The binder covers an exposed strand edge on a bacterial class II aldolase/adducin N-terminal domain-containing protein, along with the helices beside it. It is a 69-residue minibinder that lays its second strand along that edge and rests its helix on the neighbouring surface. Every structure and outcome here reflects a prediction model's view of the interface, and none was measured in a lab.

Target sequence: MRRPRRCRFTAPFYDTRSSAGAVVHLHSCHSVALSMMPDVDEDDFLPPLTPYAIMKLGKVKLLPFFLPGDPAMGEAVRGLAGKRAAVMLASHGPVVAGKDVEAACNAIEELEDTARLAMMTRGMNPRMLTPGQVRELVNGFDVEWDE

Starting binder, the first running best: PPPPRVIEARLRPNGDDPDPELDIEVRIRSEDGEPPTDEQVQAVADKVRRRMRKFARRRGLDADIDVRV

Predicted structure:
Amino acid sequence: MRRPRRCRFTAPFYDTRSSAGAVVHLHSCHSVALSMMPDVDEDDFLPPLTPYAIMKLGKVKLLPFFLPGDPAMGEAVRGLAGKRAAVMLASHGPVVAGKDVEAACNAIEELEDTARLAMMTRGMNPRMLTPGQVRELVNGFDVEWDE
Amino acid sequence: PPPPRVIEARLRPNGDDPDPELDIEVRIRSEDGEPPTDEQVQAVADKVRRRMRKFARRRGLDADIDVRV
């Protein structure tokens, strides 16, 4: 009996991240909504609205939509899992790795909370963290930041 | 080295839905060549159950929670 395709998302993280003890996937409304927006930066999916998302997640990459069962999805996740603890699957939901279940769950909830803030402030010109402030967080808290 | 112990948990608002709302996988690796005990694995599974229930409550979901060890 074959495993569901979503179970395959997890192996790339464990295979490439020696510290990974848990992988979490969530069908989260606001992160999905944000993934539908035409002006998102696919390489840095979350706008820098709060330090918490940066500190818990590092950089999140938006991956395109994949049909259920498409093997290209697993290959795309595998190419990123060693570089990013979190990916966003367009129109589907994020996948986050953490050292344990609490870390992974806290991070994926932070991802969704940040996406909610992004959707709430869309079109409002919110004051955001500057690139300099982001750099200070990354350096000061030893954040994984794939360039 | 012995394979990791695996815990899988799924939360489904629609119990037969193949695409769960929340999907958690935990892998508990051996430490210094010592595999996790059944008690340690069960403690982690209990933590996963509590986290899934908390998730459901915070979102107002009346959902099926399935945890496998």
């Amino acid at each position: 009996m074959r495993r569901p395709r979503r179970c395959r998302f997890t192996a790339p993280f464990y295979d490439t991240r020696s510290s990974a003890g848990a992988v979490v996937h969530l069908h989260s409304c606001h992160s999905v909504a944000l993934s539908m927006m035409p002006d998102v930066d696919e390489d840095d999916f979350l706008p820098p609205l709060t330090p918490y998302a940066i500190m818990k997640l590092g950089k999140v990459k938006l991956l395109p939509f994949f049909l259920p069962g498409d093997p290209a999805m697993g290959e795309a996740v595998r190419g990123l899992a060693g570089k990013r603890a979190a990916v966003m699957l367009a129109s589907h939901g994020p996948v986050v790795a953490g050292k344990d279940v609490e870390a992974a769950c806290n991070a994926i909830e932070e991802l969704e909370d940040t996406a909610r803030l992004a959707m709430m402030t869309r079109g409002m010109n919110p004051r955001m963290l500057t690139p300099g402030q982001v750099r200070e967080l990354v350096n000061g808290f030893d954040v994984e930041w794939d360039e | 080295p012995p394979p990791p112990r695996v815990i899988e948990a799924r939360l489904r608002p629609n119990g037969d839905d193949p695409d769960p709302e929340l999907d958690i996988e935990v892998r508990i690796r051996s430490e210094d060549g010592e595999p996790p005990t059944d008690e340690q694995v069960q403690a982690v599974a209990d933590k996963v159950r509590r986290r899934m229930r908390k998730f459901a409550r915070r979102r107002g979901l009346d959902a099926d929670i399935d945890v496998r060890v």

## Arginines at 21 and 22

What happens with E21->R and L22->R together? The pair is predicted to destabilize the complex severely. In the starting binder, E21 pairs its backbone with target H27 and L22 rests against target L26. The candidate has no reliable bound pose. Replacing a hydrophobic contact with a charge is a plausible cause, but the mutations are not tested separately.

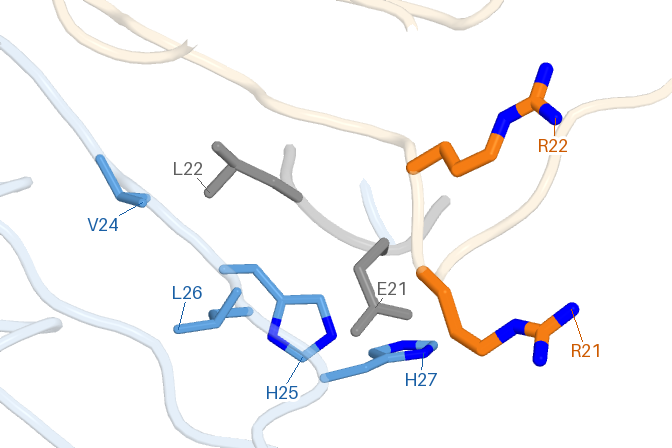
E21->R and L22->R near target V24, H25, L26 and H27, with old side chains in gray, new ones in orange and target residues in blue. Throughout, dashed lines are the polar contacts of just the one model drawn; the discussion ignores those that don't recur across predictions.

## Histidine at 59

Does R59->H on the binder's helix matter? Predicted stability hardly moves. R59 forms a salt bridge with target E109, whereas histidine only grazes L26, E109 and E112. Binder R58 now packs against E109 and may cover for the loss. The running best keeps its arginine.

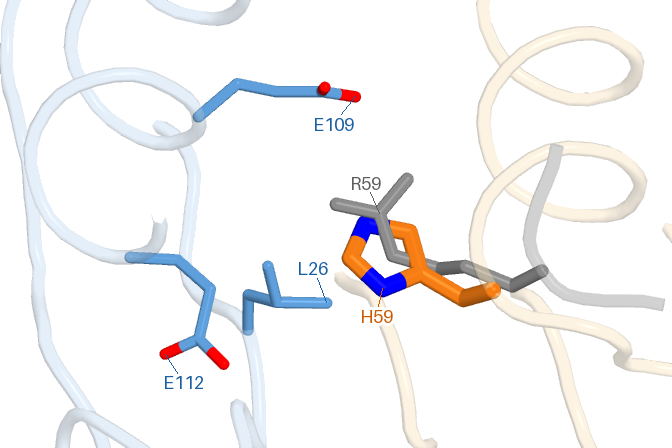
R59->H beside target L26, E109 and E112.

## Arginine at 24

How does I24->R fare in the pairing strand? It is predicted to destabilize the complex heavily. Binder I24 nestles against target V24, V101 and C105, a nonpolar patch where strand meets helix. With arginine, no convincing pose emerges, probably because a long, charged side chain is costly to bury there.

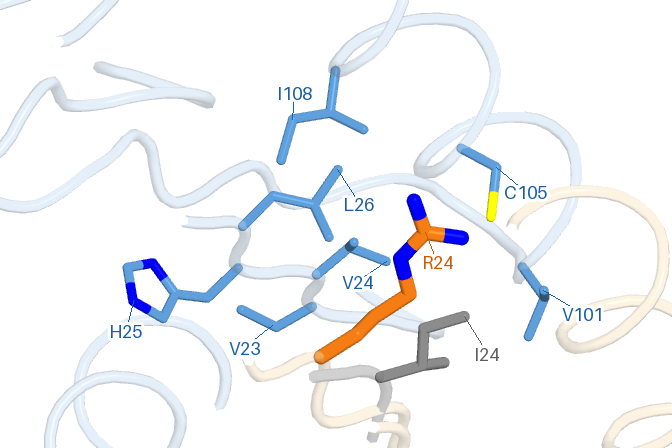
I24->R among target V24, L26, V101, C105 and I108.

## Leucine at 23

What does D23->L do? It leaves predicted stability about level and is not kept. Leucine gives up the salt bridge to target R6 but preserves the backbone hydrogen bond to H25. Elsewhere, binder D19 reaches target H92, binder E25 packs on Y14, and binder I24 slips off V101. The salt bridge appears dispensable.

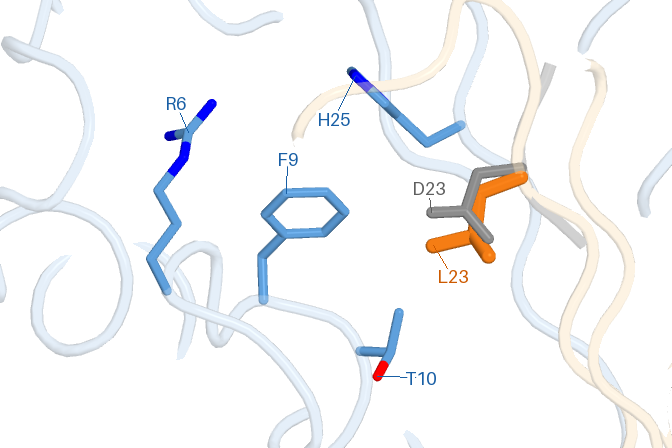
D23->L near target R6, F9, T10 and H25.

## Aspartate at 25

Does shortening an acid, with E25->D, make a difference? Yes, it is predicted to stabilize the complex, and this candidate becomes the running best. Binder E25 hydrogen-bonds to target T10. Aspartate trades that bond for packing and an added hydrogen bond with target Y14, while still lying against T10 and keeping the backbone bonds to Y14 and V23. The shorter side chain seems to hold its carboxylate at a better distance for the tyrosine.

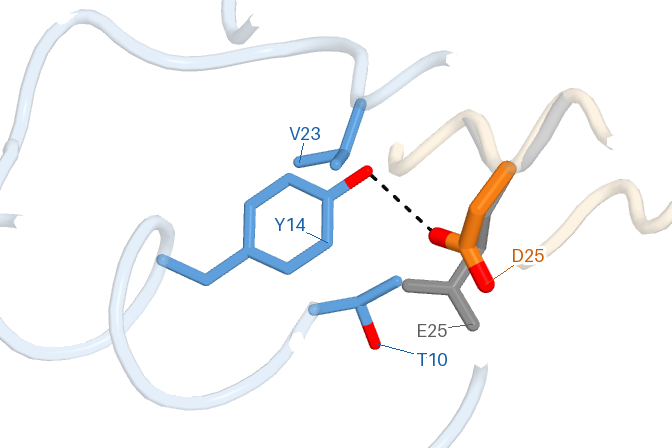
E25->D with target T10, Y14 and V23.

## Glutamate at 23, lysine at 25

What comes of combining D23->E with D25->K? Together they are predicted to destabilize the complex, so both aspartates stay. Binder E23 loses its hold on target R6. K25 still packs on target T10 and Y14 but lacks aspartate's added hydrogen bond, while binder R27 gains a backbone bond to Y14. Since leucine was tolerated at 23, lysine is the likelier cause, though this candidate cannot separate the two.

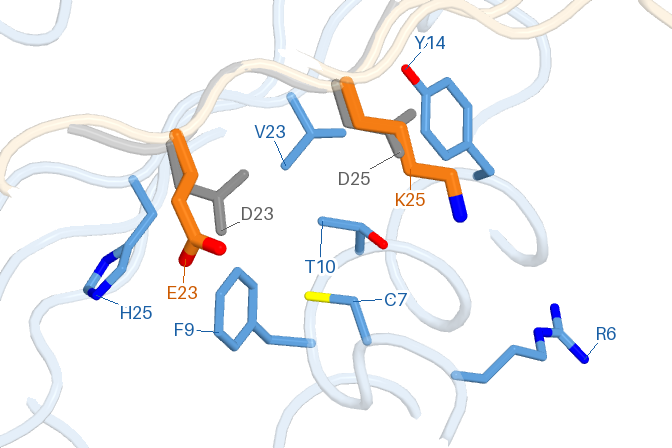
D23->E and D25->K near target R6, T10, Y14, V23 and H25.

## Arginine at 6

Is the complex sensitive to V6->R in the binder's first strand? The prediction is essentially unchanged. Neither side chain makes a lasting contact with the target, so the added charge has no evident partner. The running best keeps valine.

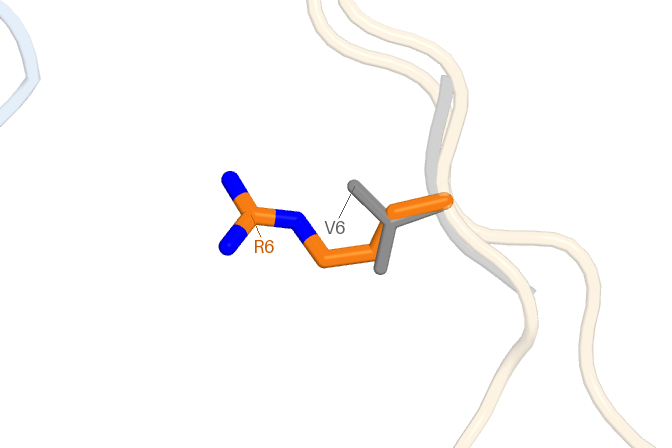
V6->R, with no target residue close enough to draw.

## Methionine at 68

What about R68->M in the third strand? It is predicted neither to stabilize nor to destabilize the complex appreciably. Binder position 68 has no steady grip on the target with either residue, and the mutation is left behind.

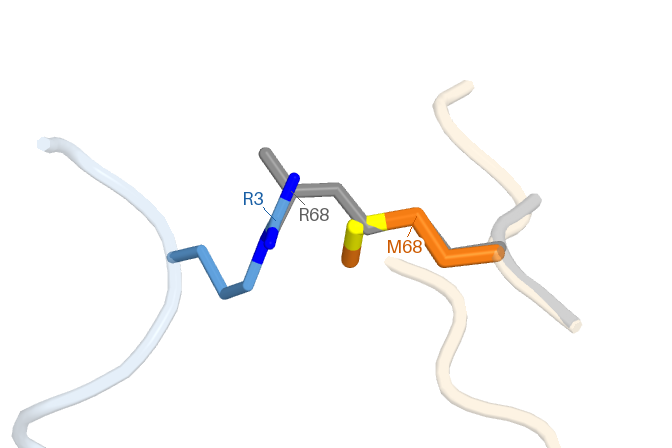
R68->M near target R3.

## Tyrosine at 59

How does R59->Y compare with the running best? The two come out about even in predicted stability, and arginine stays. In this background, binder R59 only brushes target L26, while tyrosine packs against L26 and E112. Binder F55 and R58 also gain packing, on target I108 and E109 respectively, but binder I24 and V48 both lose touch with V101. The gains and losses may cancel.

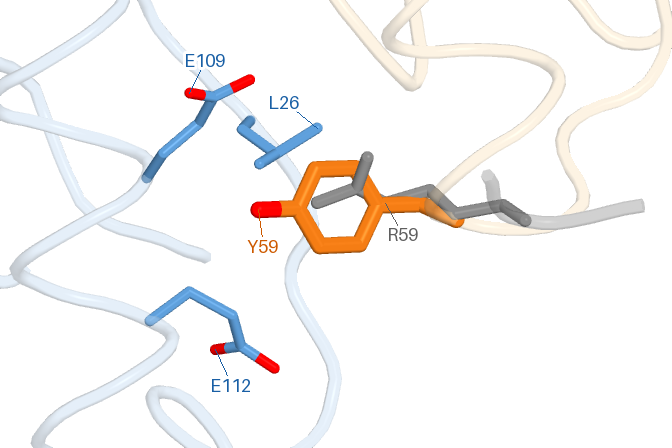
R59->Y beside target L26, E109 and E112.

## Asparagine at 21

Does E21->N shift anything? The predicted complex is about as stable as before, and the mutation is not adopted. Asparagine makes the same backbone hydrogen bond to target H27 as glutamate. That bond needs no particular side chain, which may explain why the charge can go.

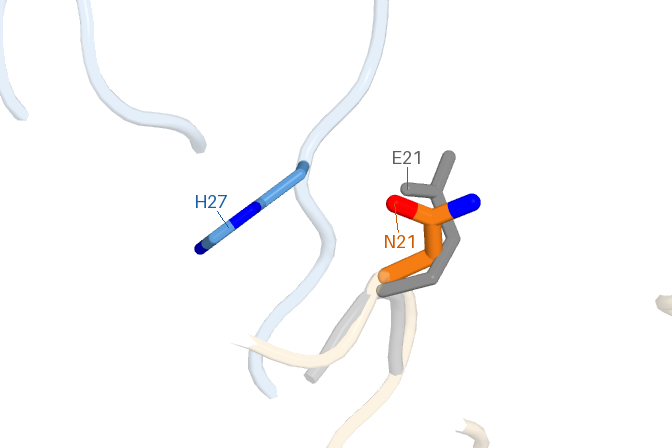
E21->N next to target H27.

## Glutamate at 29

What follows from the charge reversal R29->E? Predicted stability changes very little. Binder R29, in the loop after the pairing strand, hydrogen-bonds to the backbone of target A20, and glutamate finds no steady replacement. This peripheral bond seems to add little, though the running best retains it.

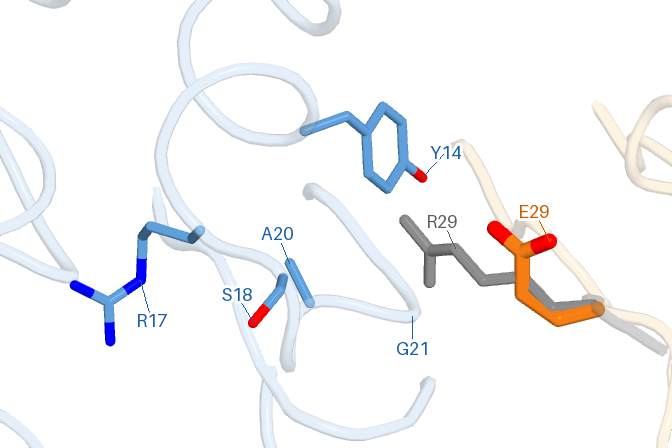
R29->E near target Y14, R17, S18, A20 and G21.

## Valine at 18, glycine at 20

What if two prolines are replaced, with P18->V and P20->G? The pair is predicted to stabilize the complex, and both enter the running best. Binder P20 only skims target H27, but G20 forms a backbone hydrogen bond with it. V18 brushes H27, where P18 had no steady contact.

Binder D19 moves from H27 to target C29, packing against it and hydrogen-bonding to its backbone. Binder L22 gains packing on target V24, while binder K47 leaves E102. Proline has a constrained backbone and no amide hydrogen, so removing it plausibly lets the strand pairing extend. Neither mutation is tested alone, so the credit belongs to the pair.

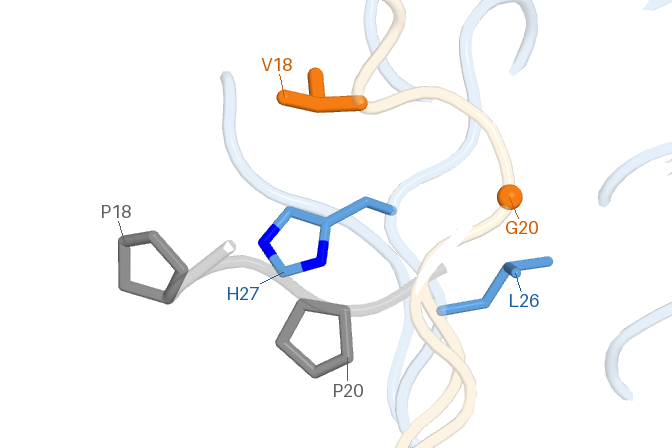
P18->V and P20->G beside target L26 and H27.

## Phenylalanine at 59

Where does R59->F lead? It is predicted to destabilize the complex and is set aside. Binder R59 now barely reaches target E112, whereas phenylalanine packs on L26 and E112. The binder's helix also gains packing, through K47 and R51 on target E102 and F55 on C105. However, binder D19 lets go of C29 and G20 loses its bond to H27. The ring may favor the helix contacts at the loop's expense. Tyrosine's neutral result came before that loop was changed, so the two rings are not directly comparable.

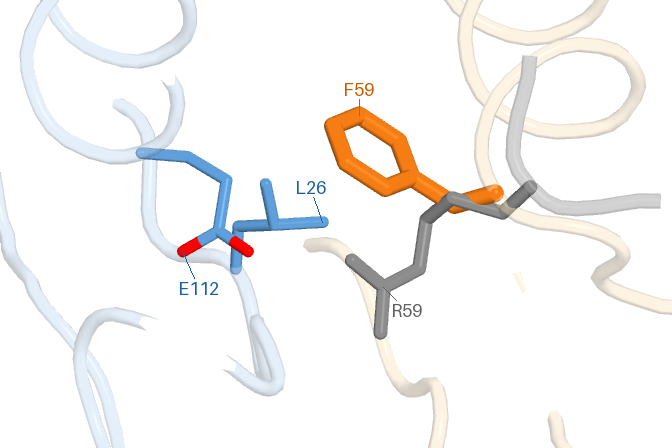
R59->F with target L26 and E112.

## Tryptophans at 66 and 68

How do D66->W and R68->W behave in the third strand? The prediction is a strongly destabilized complex, with no dependable pose. Binder D66 has no steady target contact and R68 only grazes target R3, so lost contacts do not explain the result. Two bulky rings might disturb the binder's own sheet or its approach to the target.

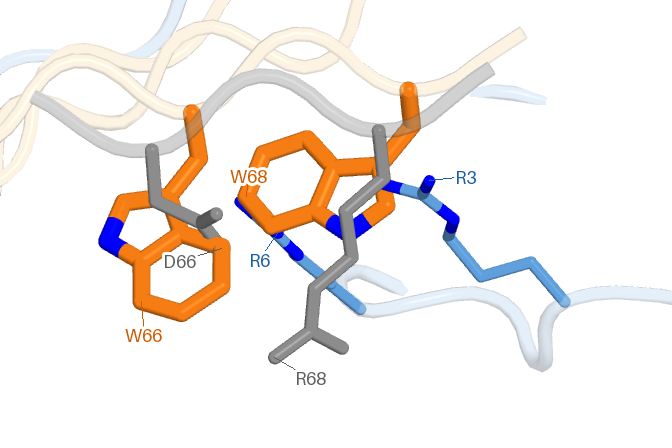
D66->W and R68->W near target R3 and R6.

## Glutamine at 47, phenylalanine at 59

What is the effect of K47->Q alongside R59->F? This candidate is predicted to destabilize the complex, and neither mutation is kept. Unlike the lysine, binder Q47 packs on target V101 and hydrogen-bonds to E102. F59 again lies against L26 and E112, and binder E8 bonds to the backbone of target R5. But binder D19 shifts from C29 to H25, and G20 loses its bond to H27. These losses echo R59->F alone, so glutamine need not be at fault.

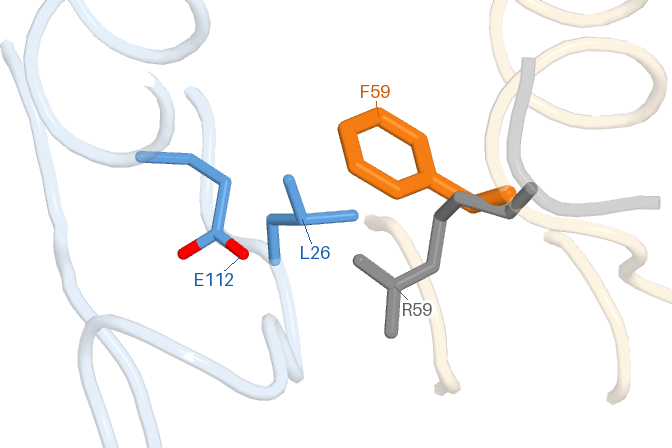
R59->F, one of this candidate's two mutations, beside target L26 and E112.

## Arginine at 69

Does V69->R at the binder's C-terminus register? Hardly, as predicted stability stays about the same. Neither residue holds a contact with the target, and valine remains in the running best.

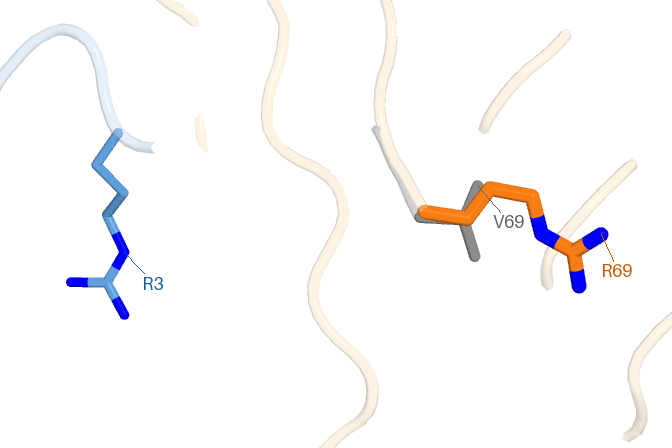
V69->R near target R3.

## Arginine at 6, phenylalanine at 59

How do V6->R and R59->F work as a pair? They are predicted to destabilize the complex and are not carried forward. Binder R6 only brushes target T10, F59 packs on L26 and E112, and binder R58 gains a salt bridge to D113. Meanwhile, binder D19 loses C29 and binder L22 loses target V24. V6->R was neutral earlier, and every candidate with F59 loses the C29 contacts, which points toward phenylalanine.

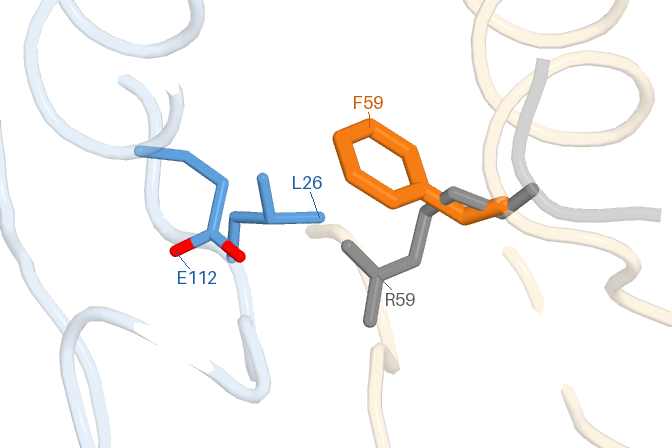
R59->F, shown without its partner mutation, near target L26 and E112.

## Tyrosine at 19

What does D19->Y bring to the binder's loop? It makes no real difference to predicted stability, so aspartate stays. D19 packs on target C29 and bonds to its backbone, but sits close to the like charge of E112. Tyrosine removes that charge and packs along H27, S28 and C29, while giving up the hydrogen bond. It looks like an even trade.

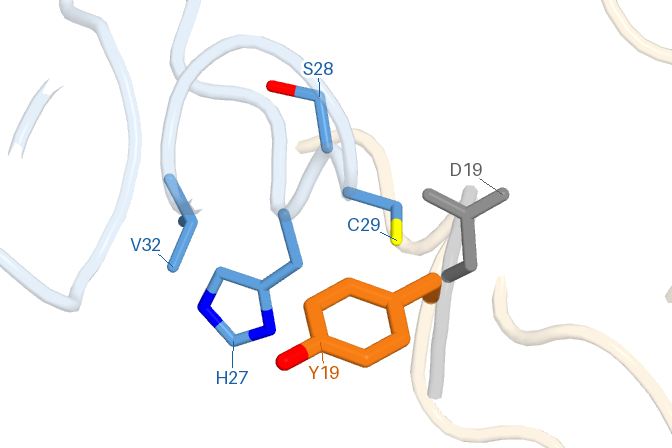
D19->Y beside target H27, S28, C29 and V32.

## Phenylalanine at 48

What happens when V48->F enlarges a hydrophobic residue on the helix? The mutation is predicted to destabilize the complex sharply. Binder V48 packs against target V101, and with phenylalanine the binder finds no credible pose. The space between the helices probably fits a small branched side chain but not a ring.

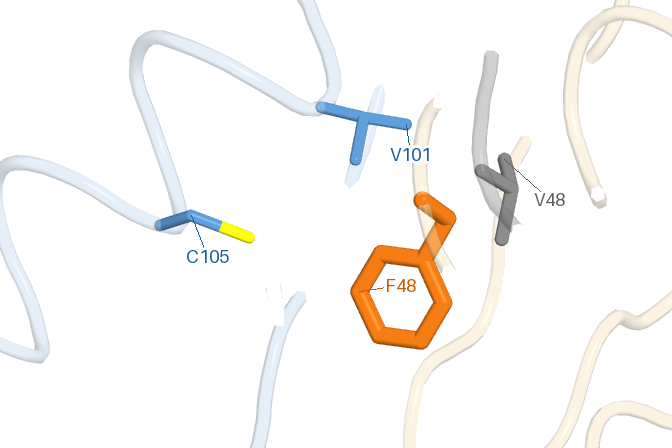
V48->F facing target V101 and C105.

## The resulting design

The best design overall carries P18->V, P20->G and E25->D. It is predicted to form a far more stable complex than the starting binder, with a confidently modelled interface.

Final sequence: PPPPRVIEARLRPNGDDVDGELDIDVRIRSEDGEPPTDEQVQAVADKVRRRMRKFARRRGLDADIDVRV

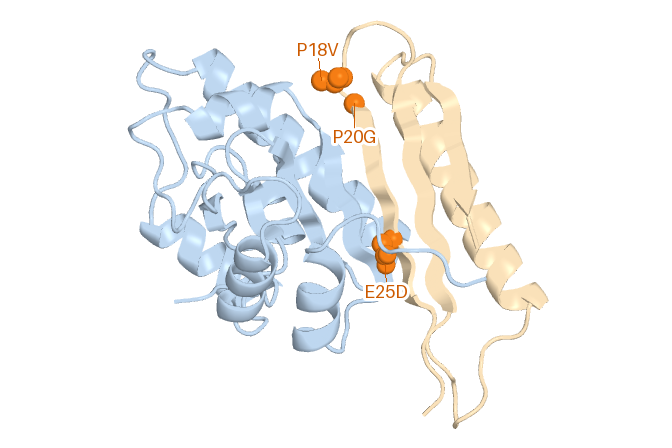
The whole final complex, with the target in pale blue, the binder in pale orange and the side chains that differ from the start as orange spheres.

## What this target wants

The predictions favor a binder strand, from position 20 to 27, that pairs its backbone with target H27, H25, V23 and G21. Along it they favor hydrophobic L22 and I24 against target V24, L26, V101 and C105, and a short acid at 25 to hydrogen-bond with Y14. At the strand's entrance, valine at 18 with glycine at 20 does better than two prolines, and either aspartate or tyrosine at 19 can meet target C29.

On the binder's helix, compact V48 suits target V101, and F55 covers L26 and E109. Basic R51, K54 and R58 complement the acidic E102 and E109, although none of these three, nor F55, is tested by mutation. Positions 6, 21, 23, 29, 68 and 69 each tolerate a substitution without gaining from it.

The predictions disfavor arginine at 24, a ring at 48, and phenylalanine at 59 alongside the remodelled loop. They also disfavor three pairs: arginines at 21 and 22, glutamate at 23 with lysine at 25, and tryptophans at 66 and 68. Extra packing on the helix appears to be a poor bargain when it costs the strand and loop their hold on the target.